A nanobody against a Halobacteriovoraceae ferredoxin

The surface this nanobody covers is made of a helix near the ferredoxin's C-terminus, the end of a neighboring helix and the adjoining loops. It mixes acidic side chains with hydrophobic ones and a few other polar groups. All structures and binding outcomes here are computed, and none has been checked by experiment.

The target sequence is: MQKEKRDVKQHLFICGNIKEQGECCGAKNSPQLVAELKKKLKENKLYQEIKVSRSSCLGPCSQGISAVHFPSNELFTHIKADDVDELYELLVNRMALNVDSEDS

The starting nanobody is: QVQLAETGGGLVQPGGARTLSCAASESVRRLLYAGWYRQAPGKPRELVAEINMVNKTDYGDSLKGRFTISRDNAANTVNLQMNNLAPEDTALYYCNAIRVFRYGEYDYWGQGTQVTVSS

The two are predicted to dock like this:
């Protein structure tokens, strides 16, 4: 096993879990949310620095779509499938903060 | 609301060089894209150069090598270095920026600065 630091500035993991019964984030259209965010990031050539991935259950499936953000280690809940622009704006604005600390 | 102000235009001799600067009313680090466009009389506006917030650049056809875009975070400007200027480079040069706000991407434009290459 080898260990390396990734050259990724942010990674958002969005729950895409699907259950036959009970609430799940996949049934709330989280896969489309992931796809739309990836598209926006790729179109603006940001995807190498900002990754968005579908994950299995992150715990709170009954509180809307859930996501975990790194490096902040924040848990987001109550995400709606149409929050694409809000999430995109958050990721982009946080990139400006990271650039401020590393720009030379 | 992002305000953009261009400086550095004027008259230049063929083969000469000139640097255009675009000052922004907010940090240039927050701009998703910043760039320069130009428009000669009777011609459509065309891309000269753009730079995104992670310093990936794009240039108009055949301008790479002569023209260089850069972002100066300390001066809070987006600069266009133009070398080996020719009469066909005569145009009104516009600064452009794209900012992401909660409800989408917004374009902003400066008023432009004239660059005239004498014959």
């Amino acid at each position: 096993m080898q260990k390396e630091k990734r050259d990724v500035k942010q990674h958002l993991f969005i729950c895409g879990n699907i259950k036959e019964q009970g609430e799940c984030c996949g049934a709330k259209n989280s896969p489309q949310l992931v796809a739309e965010l990836k598209k926006k990031l790729k179109e603006n050539k940001l995807y190498q620095e900002i990754k968005v991935s579908r994950s299995s259950c992150l715990g709170p499936c009954s509180q809307g779509i859930s996501a975990v953000h790194f490096p902040s280690n924040e848990l987001f809940t109550h995400i709606k499938a149409d929050d694409v622009d809000e999430l995109y704006e958050l990721l982009v604005n946080r990139m400006a903060l990271n650039v401020d600390s590393e720009d030379s | 609301q992002v305000q953009l102000a261009e400086t550095g235009g004027g008259l230049v001799q063929p083969g000469g060089a000139r640097t255009l600067s675009c000052a922004a009313s907010e940090s240039v680090r927050r701009l998703l894209y910043a760039g320069w466009y130009r428009q000669a009389p009777g011609k459509p506006r065309e891309l000269v150069a753009e730079i995104n917030m992670v310093n990936k650049t794009d240039y108009g056809d055949s301008l790479k090598g002569r023209f260089t875009i850069s972002r100066d975070n300390a001066a809070n400007t987006v600069n266009l270095q133009m070398n080996n200027l020719a009469p066909e480079d005569t145009a009104l040069y516009y600064c452009n920026a794209i900012r992401v706000f909660r409800y989408g991407e917004y374009d902003y434009w400066g008023q432009g600065t004239q660059v005239t290459v004498s014959s």

Residues are numbered sequentially along each chain, not by an antibody scheme. Every replacement is in the binder, and each variant is made from and compared with the current lead, at first the starting design.

What does R102->D in CDR3 do? Predicted binding is reduced. The arginine forms a salt bridge with target E86, while the aspartate variant has no reliable pose. Putting a negative charge beside target E86 and E89 plausibly turns attraction into repulsion.

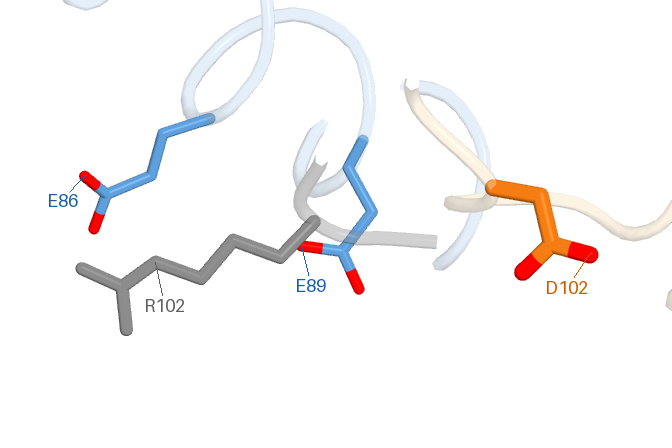
R102->D laid onto the earlier pose near target E86 and E89, with the old side chain gray, the new one orange and target residues blue. The close-ups each come from a single predicted structure, whose polar contacts are dashed; the discussion ignores those that don't recur across predictions.

How do R29->Y and Y33->F in CDR1 fare with E105->Q in CDR3? Predicted binding is essentially unchanged. Binder Y29 trades a salt bridge to target D100 for a hydrogen bond and also lies against target A96 and V99. Binder F33 touches target N44 as the tyrosine does, while Q105 gives up a hydrogen bond to that residue and only grazes target Y88. Elsewhere, binder N52 gains a hydrogen bond to the backbone of target K45, and binder K56 pairs with target E49. Gains and losses may cancel, and the starting design stays.

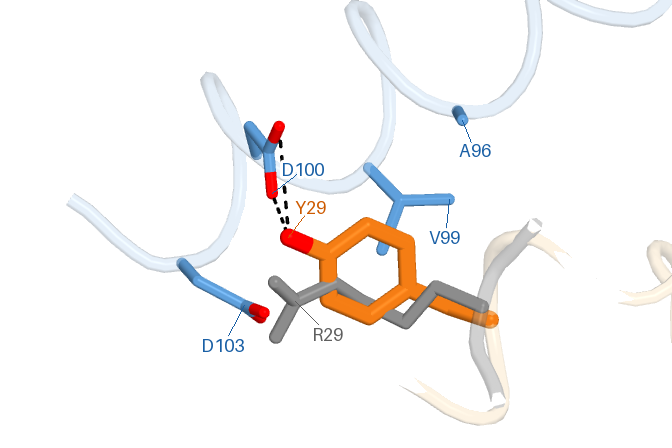
R29->Y with target A96, V99, D100 and D103.

What follows from N52->T in CDR2? The variant underperforms in silico. Binder N52 hydrogen-bonds to the backbone of target N44, and with threonine the complex cannot be placed with confidence. A shorter, branched side chain probably cannot reach the backbone as the amide does.

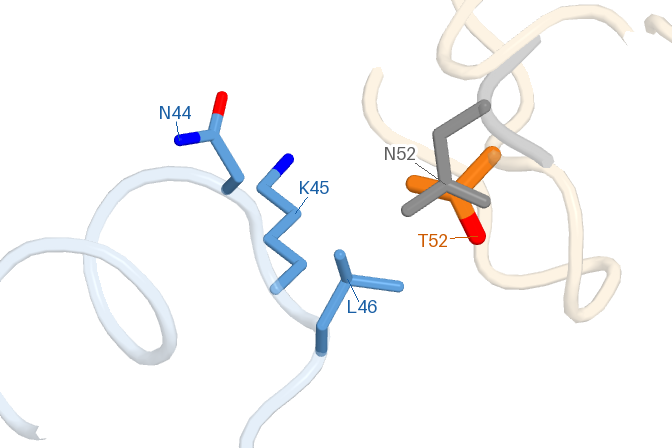
N52->T beside target N44, K45 and L46.

What about L32->H in CDR1 with R99->Q and R102->K in CDR3? The set is computed to be unfavorable. In the current lead, binder L32 rests against target N44 and L46, binder R99 hydrogen-bonds to target N93, and binder R102 pairs with target E86. The variant yields no dependable pose. A polar ring may suit the leucine's site poorly, but the loss cannot be assigned to any one replacement.

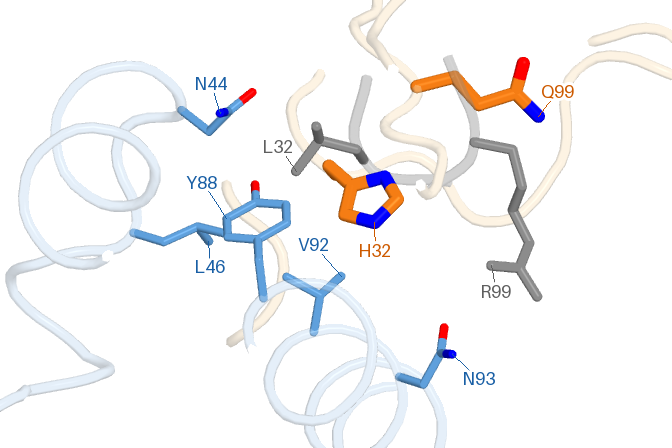
L32->H and R99->Q with target N44, L46, Y88, V92 and N93.

How does Y33->W in CDR1 perform? Predicted binding is greatly improved. The tyrosine simply leans on target N44, whereas the tryptophan hydrogen-bonds to it and covers both N44 and K45. The indole offers a broader face and an NH donor, which seem to suit this helix end.

CDR2 also engages more fully: binder N52 bonds to the backbone of target K45, and binder K56 and D58 form salt bridges with target E49 and K45, respectively. The N52 and K56 contacts also appear in the F33 variant without a net gain, so the tryptophan's own fit probably matters. This variant becomes the current lead.

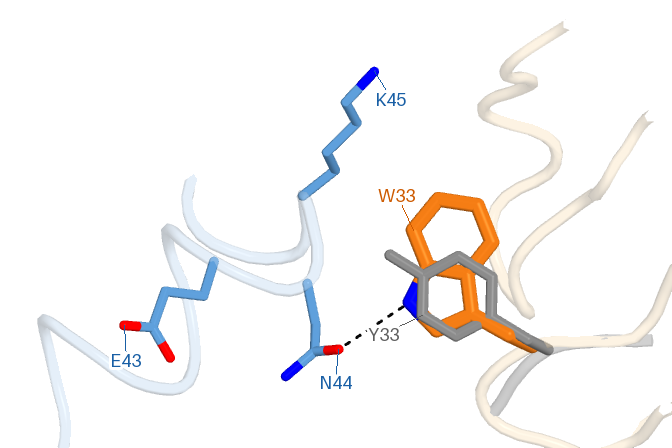
Y33->W with target E43, N44 and K45.

What happens with R30->E and L32->K in CDR1 plus D58->N in CDR2? Predicted binding is sharply reduced, and no trustworthy pose emerges. In the current lead, binder R30 touches target A96, L32 sits against target N44 and L46, and D58 pairs with target K45. A lysine in that partly hydrophobic site could be costly, as could a glutamate near target D100, but this variant does not separate the causes.

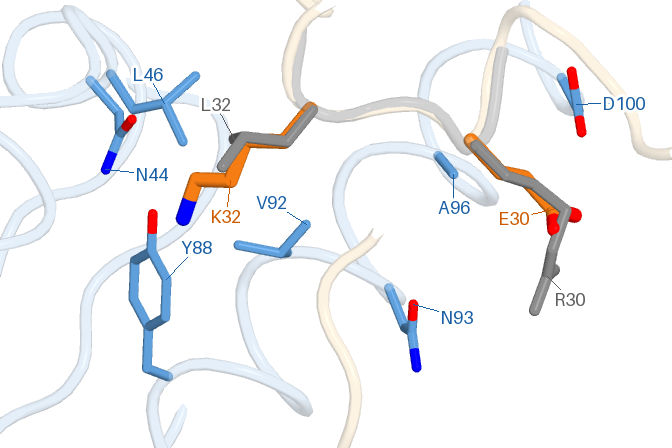
L32->K and R30->E laid onto the earlier pose near target N44, L46, V92, A96 and D100.

Where does M53->I in CDR2 lead when joined by R102->S and Y103->R in CDR3? Predicted binding stays about the same. Binder M53 spans target L46, V92, M95 and A96, while isoleucine keeps only M95. Binder S102 loses the salt bridge to target E86 and merely brushes the acidic patch. Binder R103 finds no stable partner, where the tyrosine grazes target D85, and binder N52 loses its bond to target K45. The contacts do not explain why these losses cost so little. The current lead is retained.

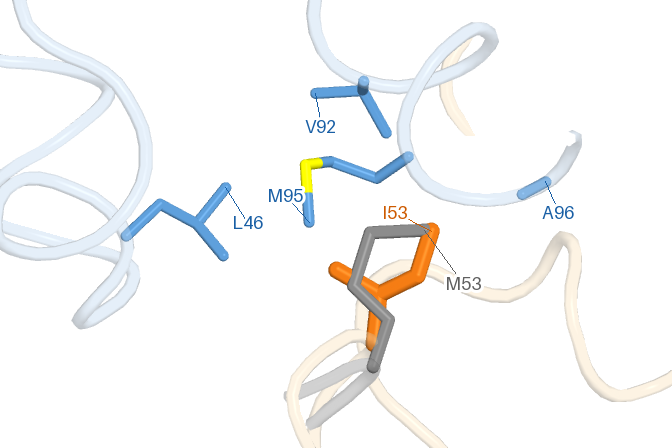
M53->I with target L46, V92, M95 and A96.

What does D58->N do alone? It is predicted to be harmless, though no gain, and is not kept. The salt bridge to target K45 becomes a hydrogen bond, and binder E105 slips off target Y88. A neutral polar partner seems enough for this lysine. The earlier setback with R30->E and L32->K therefore more likely comes from one or both of those CDR1 replacements.

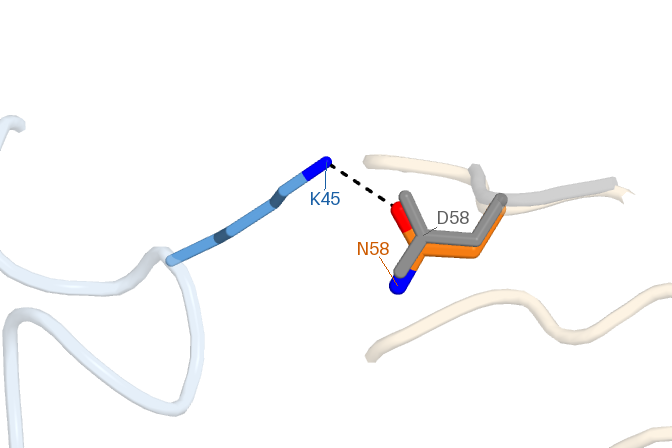
D58->N beside target K45.

How does M53->Y in CDR2 fare with V100->I and F101->H in CDR3? The variant underperforms badly in silico and has no credible pose. In the current lead, binder M53 occupies the hydrophobic patch around target L46 and M95, and binder V100 nestles against target Y88, E89 and V92. Binder F101 only skims target E89. Extra bulk at either close-fitting site may crowd the interface, although neither replacement is isolated.

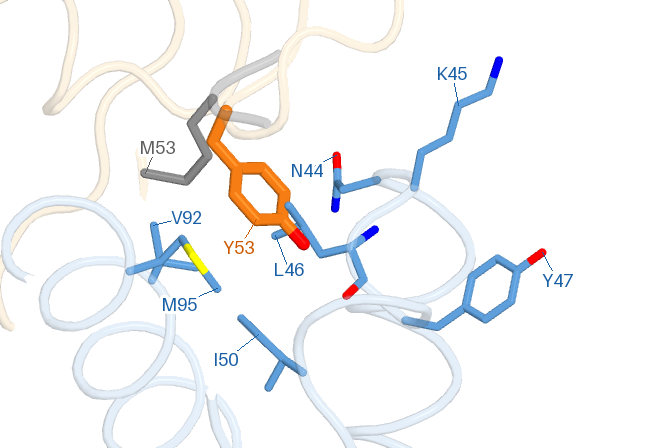
M53->Y laid onto the earlier pose, with target residues including N44, L46, V92 and M95.

And M53->I by itself? Predicted binding is unchanged, so the current lead stands. Again the isoleucine keeps only target M95 of the methionine's partners. Binder K56 gains a hydrogen bond to the backbone of target K45, while binder L32, N52 and E105 lose contacts with target L46, K45 and N44, respectively. The site appears to tolerate another aliphatic side chain of similar size.

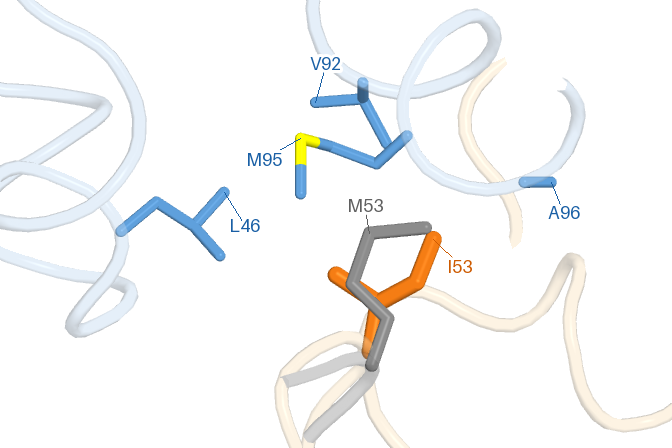
M53->I against target L46, V92, M95 and A96.

What comes of M53->L and T57->R in CDR2 with R102->I in CDR3? Together they are predicted to be harmful. Binder L53 reaches only target A96, and R57 hardly meets target K45, much like the threonine. Binder I102 exchanges the salt bridge to target E86 for contact with target N93. Binder V100 and E105 both leave target Y88, and E105 loses its bond to target N44. The interface seems to loosen in several places, with no single cause established.

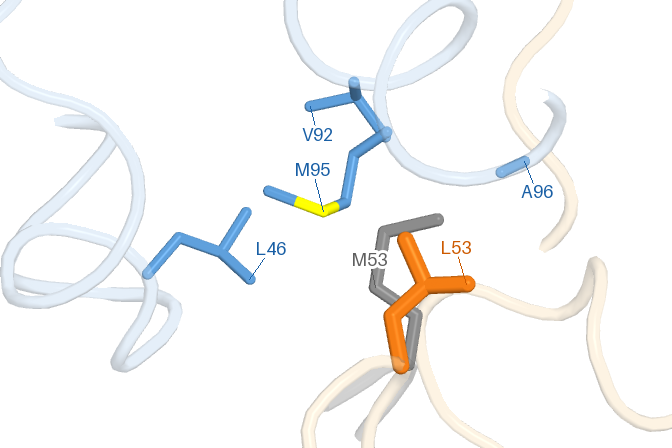
M53->L with target L46, V92, M95 and A96.

What is the effect of N52->M in CDR2 with F101->L and E105->D in CDR3? It is computed to be strongly unfavorable, leaving the pose uncertain. Methionine cannot reproduce the hydrogen bonds from binder N52 to the backbone of target N44 and K45. Aspartate may be too short to reach target N44 and Y88 as binder E105 does, while binder F101 has little contact to lose. The result agrees with N52->T in suggesting that the amide matters, without isolating it.

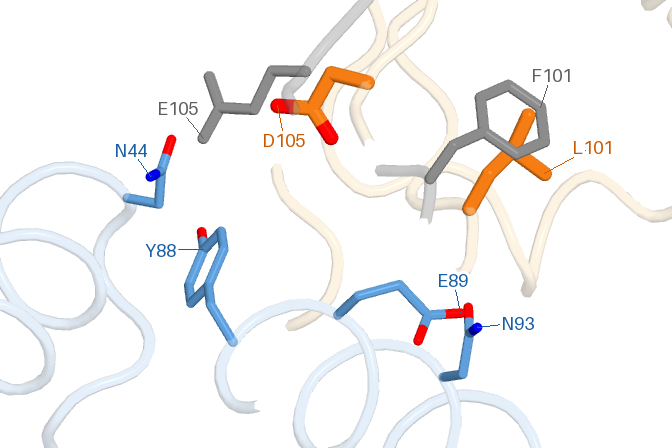
E105->D and F101->L laid onto the earlier pose near target N44, Y88, E89 and N93.

How do R30->F in CDR1, V54->A in CDR2 and Y103->R in CDR3 work together? Predicted binding is improved. Binder F30 meets target A96, as the arginine does. Binder A54 keeps target E49 but lets go of L46 and M95, and binder L32 and M53 also lose target L46.

Binder R103 now lies along target D85 and E86, forms a salt bridge with E86 and makes a backbone hydrogen bond with E89. It takes over the salt bridge from binder R102. Arginine suits this acidic stretch, but it finds no partner in the earlier variant with S102, so its role seems to depend on its neighbors. All three replacements enter the current lead, with the credit undivided.

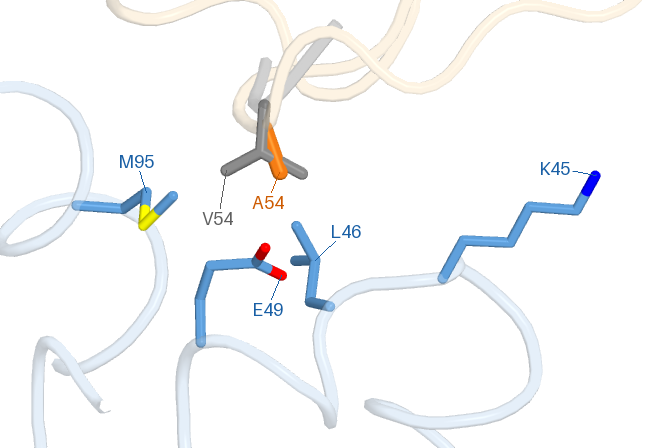
V54->A with target K45, L46, E49 and M95.

What does R102->S do in this setting? Predicted binding is reduced. Both residues make the same backbone hydrogen bond with target E89, so the direct contacts do not explain the drop. Arginine may contribute longer-range attraction to the acidic helix or help shape the loop. The same replacement is tolerated earlier alongside M53->I and Y103->R, so its cost appears to depend on context.

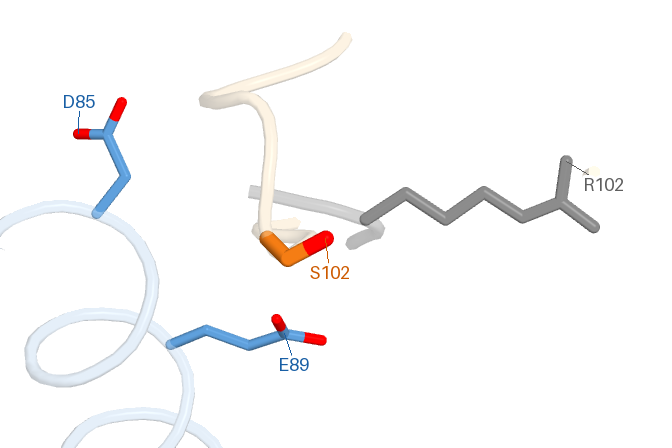
R102->S near target D85 and E89.

How does V100->H in CDR3 turn out? It is predicted to be very harmful. The valine fits against target Y88, E89 and V92. Histidine keeps the first two but leaves V92 for target D85, bonding to its backbone. Binder R102 takes the E86 salt bridge back from R103, binder R99 loses target N93, and binder E105 regains target N44. The larger, polar ring probably displaces the loop, and the new hydrogen bonds do not make up for the lost nonpolar fit.

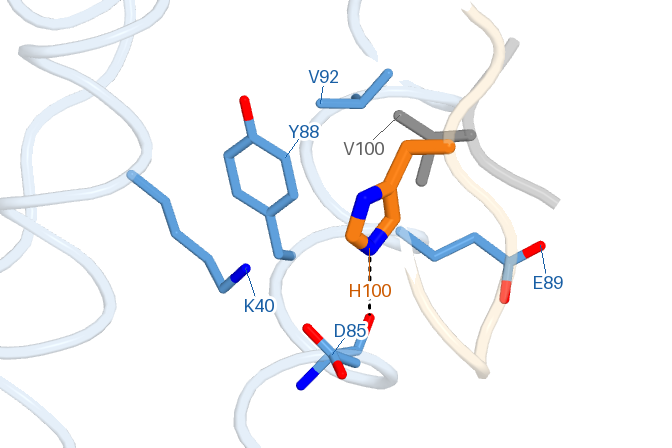
V100->H with target K40, D85, Y88, E89 and V92.

What happens when M53->I in CDR2 accompanies G104->R and Y106->H in CDR3? The variant outperforms the current lead in silico. Binder M53 touches target V92, M95 and A96, whereas I53 now touches L46, V92 and M95. Binder positions 104 and 106 make no lasting target contact before or after, and binder R103 loses its salt bridge to target E86. Isoleucine may fit better beside the smaller A54, or the CDR3 replacements may act through charge or loop shape. The contacts do not settle which, and all three are carried forward.

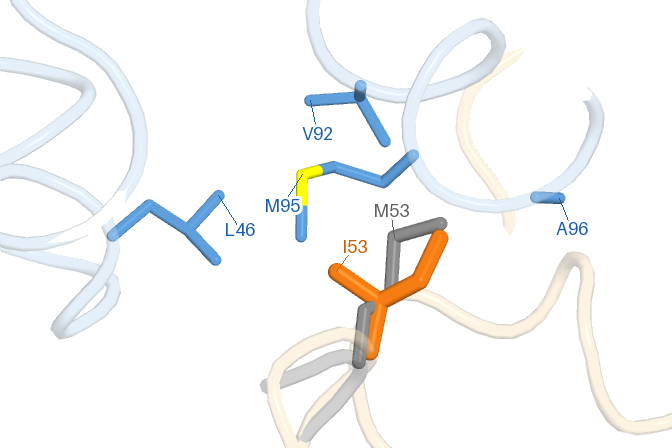
M53->I among target L46, V92, M95 and A96.

This variant is the best overall, with a confidently modelled interface and predicted binding far better than the start. It carries R30->F, Y33->W, M53->I, V54->A, Y103->R, G104->R and Y106->H.

Its sequence is: QVQLAETGGGLVQPGGARTLSCAASESVRFLLWAGWYRQAPGKPRELVAEINIANKTDYGDSLKGRFTISRDNAANTVNLQMNNLAPEDTALYYCNAIRVFRRREHDYWGQGTQVTVSS

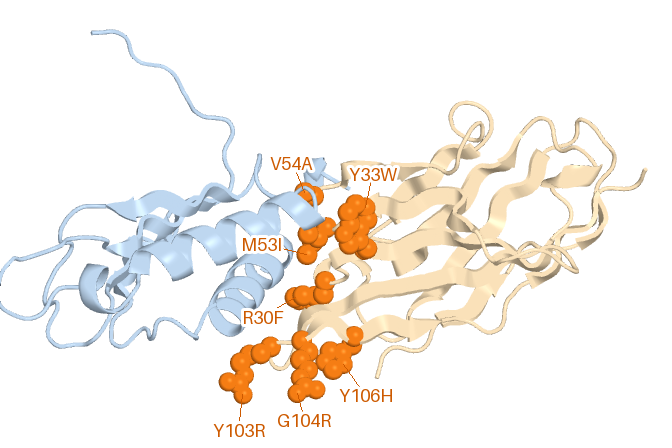
The whole final complex, with the target pale blue, the binder pale orange and side chains that differ from the start as orange spheres.

Around target N44 and K45, the predictions favor tryptophan at binder position 33, the clearest single gain, and asparagine at 52 to bond with the target backbone. Binder K56 complements target E49, and either aspartate or asparagine at 58 serves target K45.

Across the hydrophobic patch of target L46, Y88, V92, M95 and A96, they favor modest nonpolar side chains: leucine at binder position 32, isoleucine or methionine at 53, and valine at 100. Binder F30 covers target A96 and L97 at the edge. Along the acidic stretch of target D85, E86 and E89, they favor arginine at binder position 102, with another at 103 supported only in combination.

The predictions argue against aspartate at binder position 102, serine there in the later design, threonine at 52 and histidine at 100. Polar or charged residues at 32 and tyrosine at 53 also look risky, though they appear only alongside other replacements.